Stepwise substitution of a nanobody against a CPCC family cysteine-rich protein

The target is a CPCC family cysteine-rich protein from Alphaproteobacteria, and the chain used here may be only one domain of it.

Target sequence: MNLQLCPCCQLPTLEQRNRFDVCVVCFWEDDSQDDPHADEVWHGPNGDYSLARARQNFANHFHMYDAGKGIPEVEFPSAARKRLLGYVQSNSTQINGAKLAALIEDWHER

The site combines three kinds of surface. Strand residues Phe20, Asp21, Val22, Phe27 and Glu29 give a greasy strip edged with acid. Helical residues Glu73, Ala101, Ile104, Glu105, Trp107, His108 and Glu109 add an aromatic patch and more negative charge. Loop residues, among them Leu3, Glu15, Arg19, Pro45, Tyr65 and Ile71, fill in the rim. The binder is a nanobody of 113 residues, numbered sequentially along the chain.

Starting binder sequence: DVQLQASGGGSVQAGGSLRLSCVASQNILRYTMIGWYRQVPGSQRERVALIIFDGFDLAGSVEGRFTISRDNAKNSIYLQMNNLKPEDSAVYYCRALGRRNYWGQGTQVTVSS

The two are predicted to dock like this:
Amino acid sequence: MNLQLCPCCQLPTLEQRNRFDVCVVCFWEDDSQDDPHADEVWHGPNGDYSLARARQNFANHFHMYDAGKGIPEVEFPSAARKRLLGYVQSNSTQINGAKLAALIEDWHER
Amino acid sequence: DVQLQASGGGSVQAGGSLRLSCVASQNILRYTMIGWYRQVPGSQRERVALIIFDGFDLAGSVEGRFTISRDNAKNSIYLQMNNLKPEDSAVYYCRALGRRNYWGQGTQVTVSS
Repeated sequence: MNLQLCPCCQLPTLEQRNRFDVCVVCFWEDDSQDDPHADEVWHGPNGDYSLARARQNFANHFHMYDAGKGIPEVEFPSAARKRLLGYVQSNSTQINGAKLAALIEDWHER
Repeated sequence: DVQLQASGGGSVQAGGSLRLSCVASQNILRYTMIGWYRQVPGSQRERVALIIFDGFDLAGSVEGRFTISRDNAKNSIYLQMNNLKPEDSAVYYCRALGRRNYWGQGTQVTVSS
């Protein structure tokens, strides 16, 4: 399967764009927001986050939310999520889609 | 496949409360992000409240008024909605997220001014 890139984190995590799928790495829900509209807040599934803000957050700490969000898995990730993020950080220019999918499955099976 | 059954909608006056329930047919709570969305006709679905593993995320518009909770023994999640406002009127859906997306049938919430 040829996964599509999440507009927030640019990882191949979406089956299709514009279907309200959630990127399992950064948690952005794909409401069709993309560039020329990235600075806008659409108030849909992503609440008060613009895509641009979500992108900054991902660059800083690998998820769409502001720092200090009270979600344990993003603040204190499991071993499975750490392995997923480690792969993403080490291979940012050459992500293997099958390897990424396997890491995501391991994380969701935890 | 997972089936999700939402209930508890209805009509109330502004300032009132409702409690929505969603029962899952399988123990999906350990694997998925699960929560509540709402939709007004002609608008995008809005994410209201989400359980992400052991944490909770609430939309800013409902913080302080809504509480999401889960009862793993009953394969259920709940949305306690207090101090309801007319803008909370919508069809509310529960959703389970993971490797696949599962949607429950909607339950109508109508808040009169």

In the starting model, the binder's CDR1 residue Met33 lies against target Val22 and Phe27. In CDR2, Ile52 meets Tyr65 and Ile71, Phe53 covers Glu73, Trp107 and Arg110, and Asp57 pairs with Lys69. In CDR3, Arg95 bonds to the Phe20 backbone and the Glu29 acid, Leu97 rests on Val22, Arg99 pairs with Glu109, and Asn101 hydrogen-bonds to Asp21. Framework residues Tyr37 and Arg47 also reach Glu29. All structures and binding outcomes described here are computed, and none has been tested by experiment.

The first candidate carries p.Tyr31Glu/p.Met33Leu/p.Asp57Ser. In the template, Tyr31 has no steady target contact, Met33 packs against Val22 and Phe27, and Asp57 forms a salt bridge with Lys69. The candidate is a poorer predicted binder, and the template is kept. Its model settles on no reliable placement, so new contacts cannot be read. Serine cannot replace the charge that Asp57 offers Lys69, which may contribute, but the three substitutions are not separated.

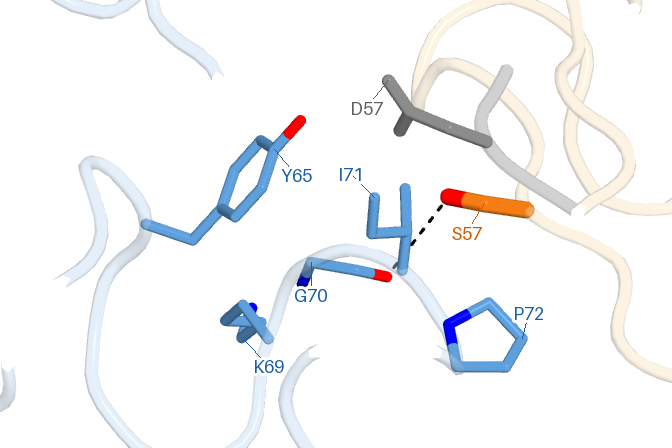
Close-up of p.Asp57Ser beside target Tyr65, Lys69, Gly70, Ile71 and Pro72, with the old side chain gray, the new one orange and the target blue. Here and below, any dashes link polar atoms that lie close in one sampled model; the text goes by what most predictions agree on, which may be fewer bonds.

The next candidate, p.Ile52Trp/p.Gly98Gln, enlarges two positions. Ile52 in CDR2 sits on Tyr65 and Ile71, while Gly98 in CDR3 only grazes His108. Predicted affinity falls, and the template stands. The binding pose is not trustworthy enough to list contacts; a plausible reason is that the larger side chains fit poorly.

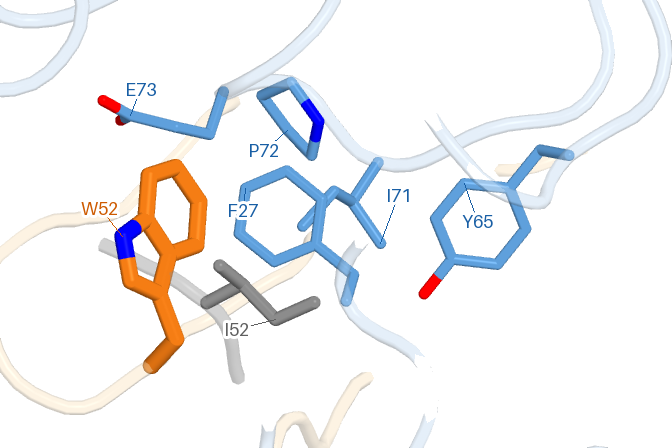
Close-up of p.Ile52Trp with target Phe27, Tyr65, Ile71, Pro72 and Glu73.

The candidate p.Met33Ile/p.Phe56Thr/p.Arg99Tyr changes all three loops. Met33 packs on Val22 and Phe27, Phe56 has slight contact with Gly70 and Ile71, and Arg99 packs on Glu105 and pairs with Glu109. The set is predicted to diminish binding, so nothing is carried forward. No dependable pose emerges. Tyrosine lacks the positive charge with which Arg99 answers Glu109, one likely cost among three changes.

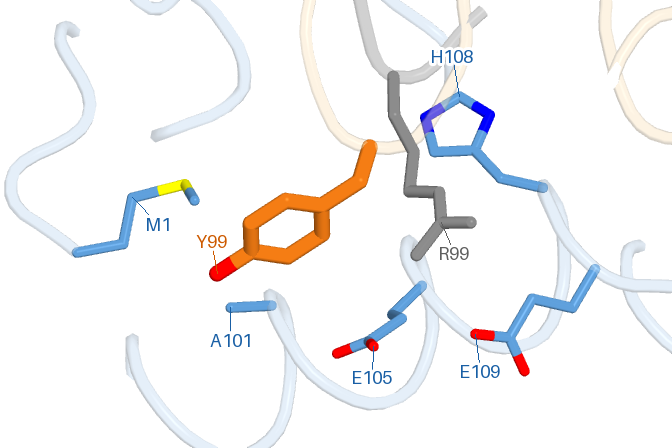
Close-up of p.Arg99Tyr with target Met1, Ala101, Glu105, His108 and Glu109.

In p.Arg95Val/p.Asn101Arg, two CDR3 residues facing the strands change. Arg95 hydrogen-bonds to the Phe20 backbone and forms a salt bridge with Glu29; Asn101 hydrogen-bonds to Asp21. The pair is expected to hurt, and the template is unchanged. The model gives no firm placement. Valine can supply neither the charge nor the hydrogen bonds of Arg95, which probably matters, though this pair alone cannot assign the loss.

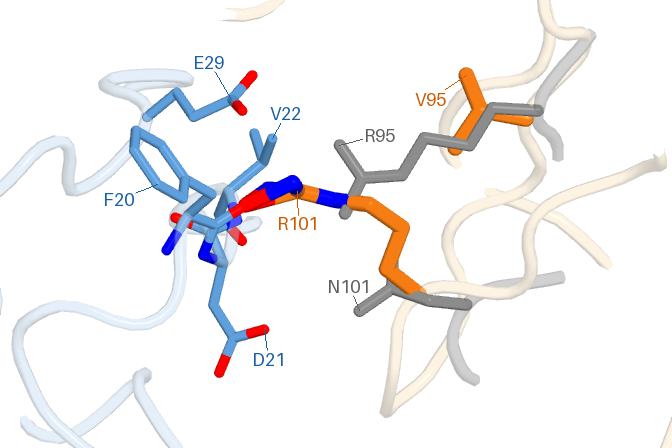
Close-up of p.Arg95Val/p.Asn101Arg with target Phe20, Asp21, Val22 and Glu29.

The candidate p.Leu29Ser/p.Tyr31Phe alters two CDR1 residues that have no steady contact with the target. Predicted affinity is essentially unchanged, and the template is retained. Ser29 and Phe31 now brush Arg110. Elsewhere, Arg45 packs on Phe20 and Arg100 pairs with Glu15, while Arg47 loses its packing on Pro45. These gains and losses may roughly cancel.

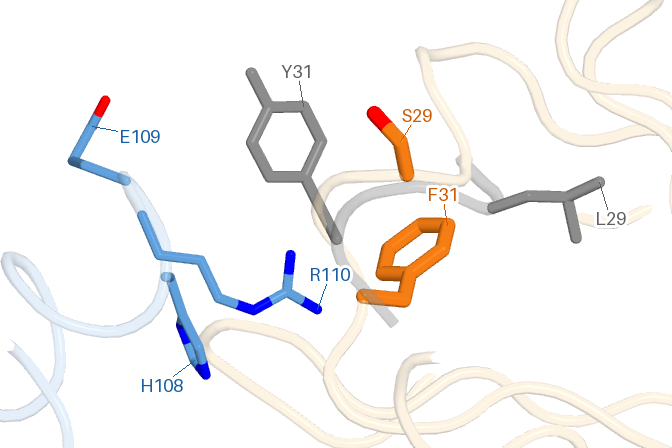
Close-up of p.Leu29Ser/p.Tyr31Phe with target His108, Glu109 and Arg110.

A single substitution, p.Arg95Thr, tests the residue that bonds to the Phe20 backbone and the Glu29 acid. It is a poorer predicted binder, and Arg95 stays. Although the model offers no reliable pose, this loss belongs to one position. Threonine is polar but uncharged and shorter, so it cannot form the salt bridge to Glu29, the likeliest reason for the drop.

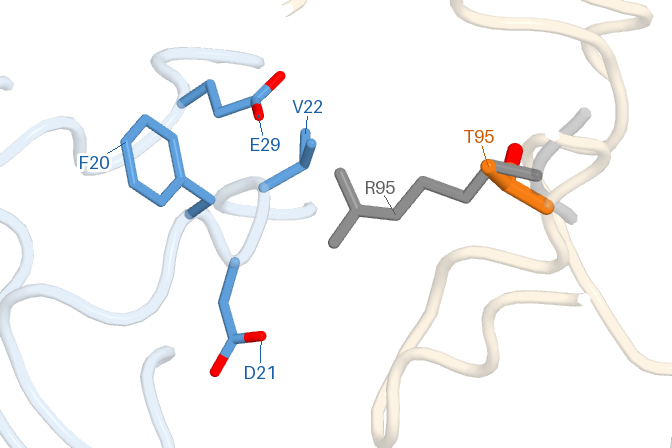
Close-up of p.Arg95Thr with target Phe20, Asp21, Val22 and Glu29.

The candidate p.Arg30Trp/p.Asp54Asn touches the edge of the interface, where Arg30 makes marginal contact with His108 and Asp54 with Pro72. The pair is predicted to diminish binding and is dropped. Its placement is uncertain, and such light starting contacts do not explain the result.

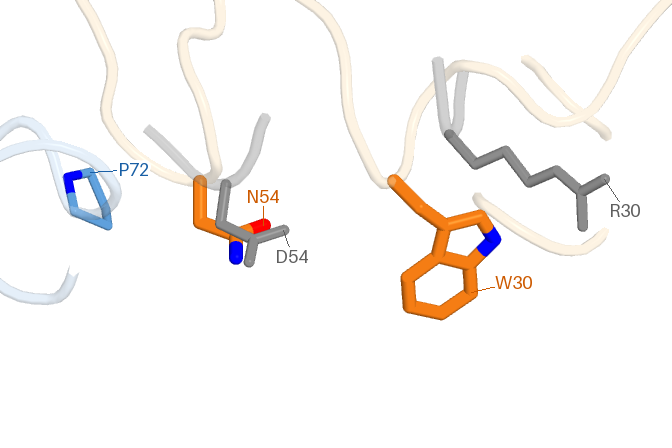
Close-up of p.Arg30Trp/p.Asp54Asn with target Pro72.

With p.Asp54Ile/p.Gly98Asn, Asp54 again starts from a glancing contact with Pro72, and Gly98 from one with His108. This candidate is expected to hurt binding, leaving the template in place. No pose can be relied on, and the template's contacts give no clear cause.

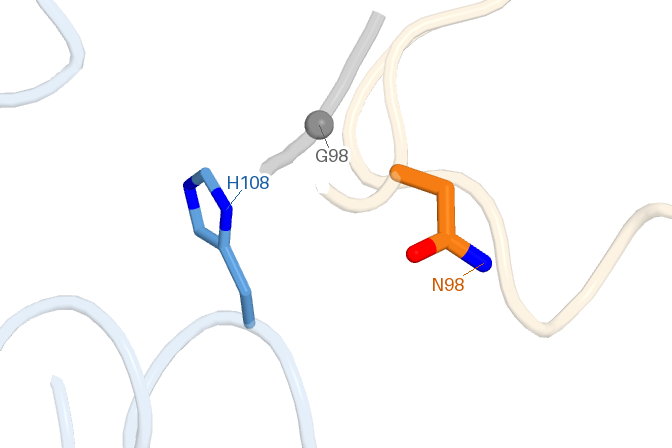
Close-up of p.Gly98Asn with target His108, the variant laid onto the earlier design's pose.

The candidate p.Ile52Trp/p.Phe53Tyr changes neighbors in CDR2. Ile52 packs on Tyr65 and Ile71; Phe53 packs on Glu73, Trp107 and Arg110. Predicted binding weakens, and both original residues are kept. The model does not converge on a usable placement. Tryptophan's bulk at 52 may be hard to accommodate, but the effect of tyrosine at 53 is not isolated.

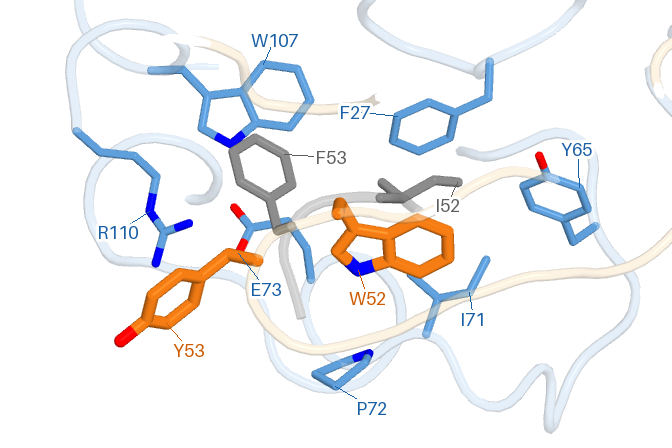
Close-up of p.Ile52Trp/p.Phe53Tyr with target Phe27, Tyr65, Ile71, Pro72, Glu73, Trp107 and Arg110, the variant laid onto the earlier design's pose.

Next comes p.Met33Ile/p.Asp57Gln/p.Arg99Trp. Met33 packs on Val22 and Phe27, Asp57 pairs with Lys69, and Arg99 packs on Glu105 and pairs with Glu109. The candidate is a poorer predicted binder, and the template remains. Contacts cannot be assigned with confidence. Two charged partners are lost at once, at Lys69 and Glu109, which may outweigh whatever the new side chains add.

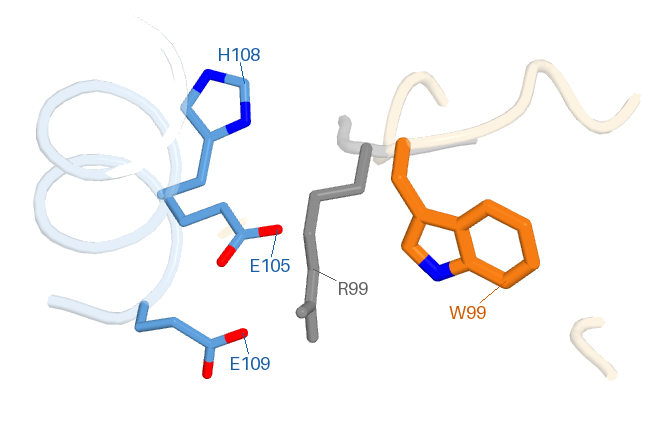
Close-up of p.Arg99Trp with target Glu105, His108 and Glu109, the variant laid onto the earlier design's pose.

The single substitution p.Thr32Ser trims a CDR1 residue with no steady target contact. It is a better predicted binder, and Ser32 enters the template. Serine makes no steady contact either, so the modelled interface does not explain the gain.

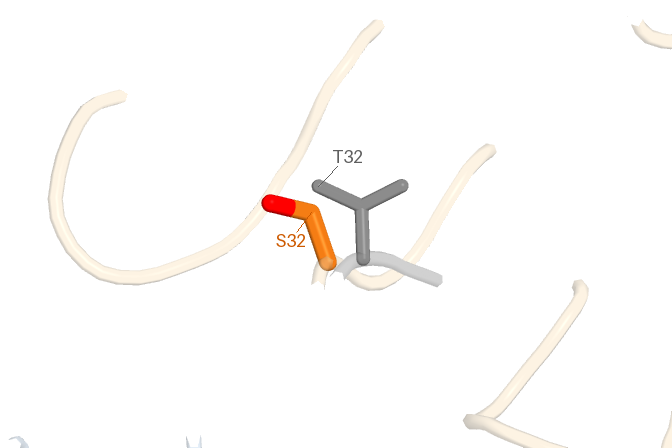
Close-up of p.Thr32Ser, with no target residue close enough to be drawn.

On this template, p.Arg100Ser/p.Asn101Ser shortens two CDR3 side chains. Arg100 has only slight contact with Glu15, whereas Asn101 packs on and hydrogen-bonds to Asp21. Predicted affinity holds level, and the pair is not adopted. Ser100 grazes Asp21, and Ser101 lies lightly against Arg19 and Asp21. Ile52 gains packing on Glu73 and Trp107, and Asp57 on Ile71, while Arg47 loses its hydrogen bond to the Pro45 backbone. New CDR2 contacts may offset the weaker hold on Asp21.

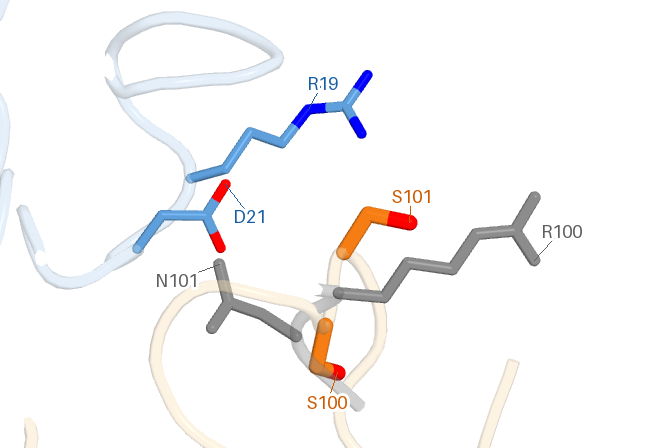
Close-up of p.Arg100Ser/p.Asn101Ser with target Arg19 and Asp21, the old binder laid onto the new pose.

The candidate p.Leu97Gln/p.Arg100Ser changes a leucine that packs on Val22 and an arginine that grazes Glu15. It is a far better predicted binder, and both substitutions join the template. Gln97 still covers Val22, adds Asp21, and hydrogen-bonds to the Val22 backbone; Ser100 hydrogen-bonds to Glu15. Ser32 now packs on Trp107 and hydrogen-bonds to His108, and Met33 reaches Trp107, though Arg47 loses a bond to the Pro45 backbone and Asn101 its packing on Asp21. Polar side chains that can hydrogen-bond to the strand and to Glu15 probably help, but the pair is not separated.

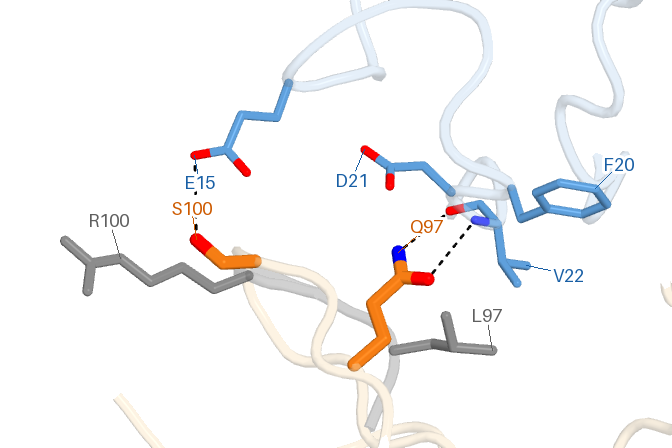
Close-up of p.Leu97Gln/p.Arg100Ser with target Glu15, Phe20, Asp21 and Val22.

In p.Phe53Ile/p.Asn101Leu, Phe53 starts on Glu73, Trp107 and Arg110, and Asn101 hydrogen-bonds to Asp21 and the Arg19 backbone. Predicted affinity falls sharply, and the template is kept. Ile53 loses Glu73, Leu101 merely packs on Phe20, and Arg99 loses its salt bridge with Glu109. Leucine cannot replace the side-chain hydrogen bonds of Asn101, a likely part of the loss.

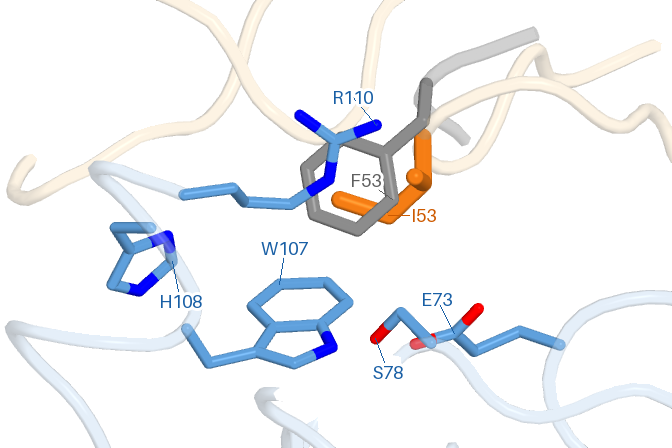
Close-up of p.Phe53Ile with target Glu73, Ser78, Trp107, His108 and Arg110.

The candidate p.Gly98Arg/p.Asn101Ser starts from a glycine that skims His108 and an asparagine bonded to Asp21 and the Arg19 backbone. Together they are predicted to boost binding, and both are carried forward. Arg98 forms salt bridges with Glu105 and Glu109 and packs on His108. Ser101 hydrogen-bonds to Asp21 through both its backbone and its side chain. Leu50 gains Ile71, while Arg99 gains packing on Glu15 but loses Glu109. The new positive charge beside two acids is the likeliest benefit, although serine came with it.

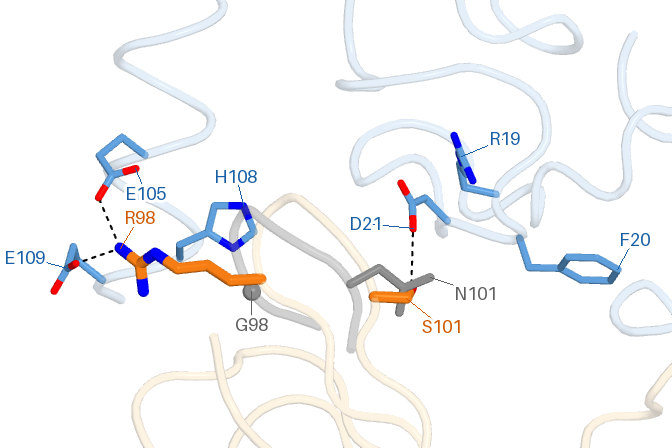
Close-up of p.Gly98Arg/p.Asn101Ser with target Arg19, Phe20, Asp21, Glu105, His108 and Glu109.

Next, p.Met33Ile/p.Phe56Ala/p.Arg99Trp acts on a template where Met33 packs on Val22 and Trp107, Phe56 just reaches Pro72, and Arg99 packs on Glu15 and pairs with Glu105. The candidate is a better predicted binder, so all three substitutions are adopted. Ile33 and Ala56 keep the contacts of their predecessors. Trp99 spreads over Leu3, Glu15, Ala101, Ile104 and Glu105 and hydrogen-bonds to Glu105, while Leu50 loses Ile71. The broad aromatic surface probably helps. With Arg98 now pairing with the helix acids, the charge at 99 may also be less needed than when tryptophan was tried before.

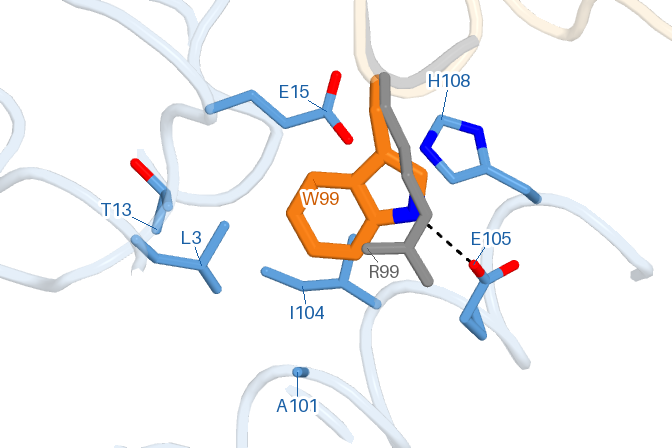
Close-up of p.Arg99Trp with target Leu3, Thr13, Glu15, Ala101, Ile104, Glu105 and His108.

The candidate p.Ser32Lys/p.Trp99Met/p.Ser101Glu replaces three contact residues: Ser32 on Trp107 and His108, Trp99 on its broad patch, and Ser101 on Asp21. It is a far poorer predicted binder, and the template is unchanged. Lys32 packs on His108 and hydrogen-bonds to the Arg110 backbone but loses Trp107; Met99 retains only Leu3; Glu101 sits close to Asp21 with the same negative charge. Repulsion there and the shrunken patch at 99 are both plausible causes.

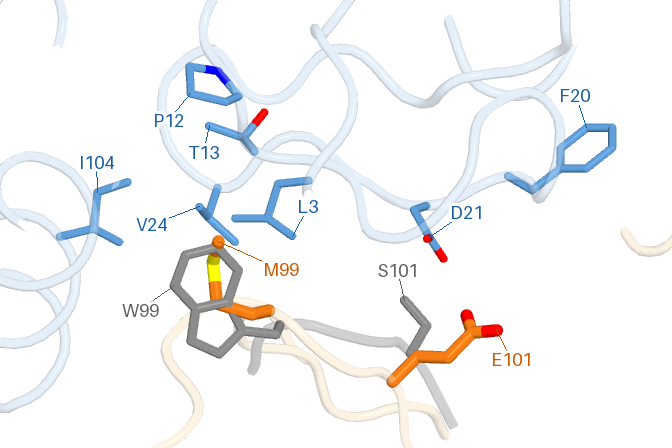
Close-up of p.Trp99Met/p.Ser101Glu with target Leu3, Pro12, Thr13, Phe20, Asp21, Val24 and Ile104.

In p.Ile52Asn/p.Trp99Arg, Ile52 packs on Phe27, Ile71, Glu73 and Trp107, and Trp99 covers Leu3, Glu15, Ala101, Ile104 and Glu105. Predicted binding drops steeply, and neither change is kept. Asn52 only skims Ile71 and Glu73. Arg99 pairs with Glu15 but gives up the rest of the patch, Phe53 loses Glu73, and Asp54 comes near Glu73 with like charge. The lost greasy contact probably outweighs the new salt bridge.

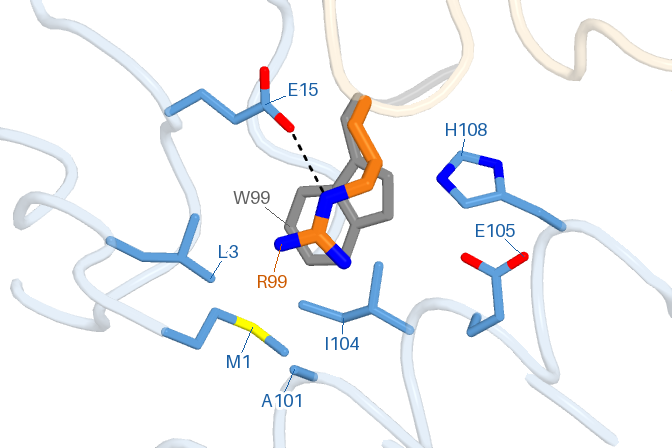
Close-up of p.Trp99Arg with target Met1, Leu3, Glu15, Ala101, Ile104, Glu105 and His108.

The candidate p.Leu50Phe/p.Gly55Asp changes two CDR2 residues that barely meet Ile71 and Pro72, respectively. It is predicted to bind about as well as the template, which stays in place. Phe50 packs on Ile71 and Asp55 on Pro72, but Arg47 loses its hydrogen bond to Tyr65 and Ile52 its packing on Ile71. The exchange looks close to even.

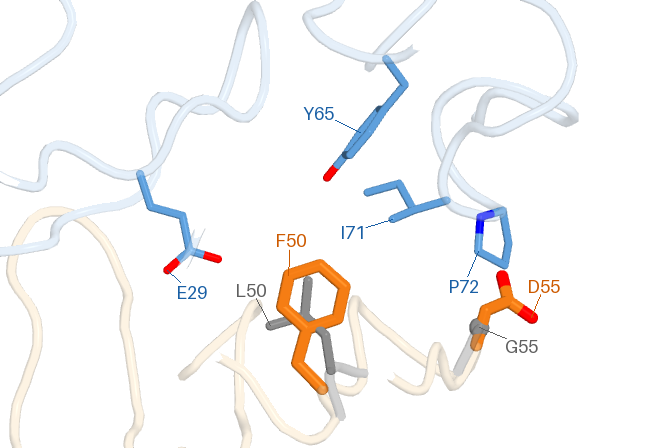
Close-up of p.Leu50Phe/p.Gly55Asp with target Glu29, Tyr65, Ile71 and Pro72.

The best design overall is therefore the template completed by p.Met33Ile/p.Phe56Ala/p.Arg99Trp, which also carries p.Thr32Ser, p.Leu97Gln, p.Gly98Arg, p.Arg100Ser and p.Asn101Ser. It is a far better predicted binder than the starting design, and its modelled interface is confident.

Final binder sequence: DVQLQASGGGSVQAGGSLRLSCVASQNILRYSIIGWYRQVPGSQRERVALIIFDGADLAGSVEGRFTISRDNAKNSIYLQMNNLKPEDSAVYYCRAQRWSSYWGQGTQVTVSS

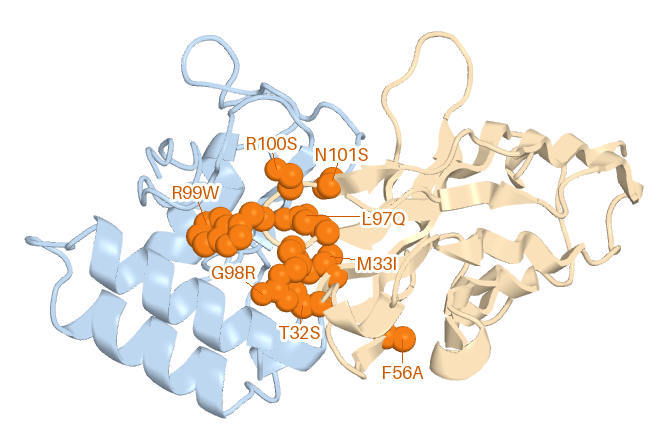
The whole final complex, with the target pale blue, the binder pale orange and the side chains that differ from the start as orange spheres.

The predictions favor a binder that meets this target's acids with well-placed positive charge and its greasy patches with snug nonpolar groups. The clearest single position is 95, where arginine serves Glu29 and the Phe20 backbone, and threonine alone is predicted to weaken binding. Arginine at 98 suits Glu105 and Glu109; asparagine and glutamine there appeared only in weaker sets on an earlier template. At 97, glutamine suits the Val22 strand, and at 100, serine suits Glu15, though their shared gain cannot be divided.

At 101, a small polar residue facing Asp21 is favored: serine appears in neutral and improved sets, while leucine, glutamate and arginine appear only in weaker ones. Position 99 depends on its surroundings. Tryptophan sits in a weaker set early and an improved one once Arg98 is present, after which methionine and arginine both accompany large losses. In CDR2, the predictions favor keeping isoleucine at 52, since tryptophan and asparagine occur only in poorer sets, and phenylalanine at 53, where tyrosine and isoleucine do likewise. Asp54, which pairs with Arg110 in the final model, also looks worth keeping. In CDR1, serine at 32 is favored on its own evidence, and isoleucine at 33 fits Val22 and Trp107 in the final setting. What to avoid is negative charge beside Asp21, loss of Arg95, and polar replacements where the binder covers greasy surface.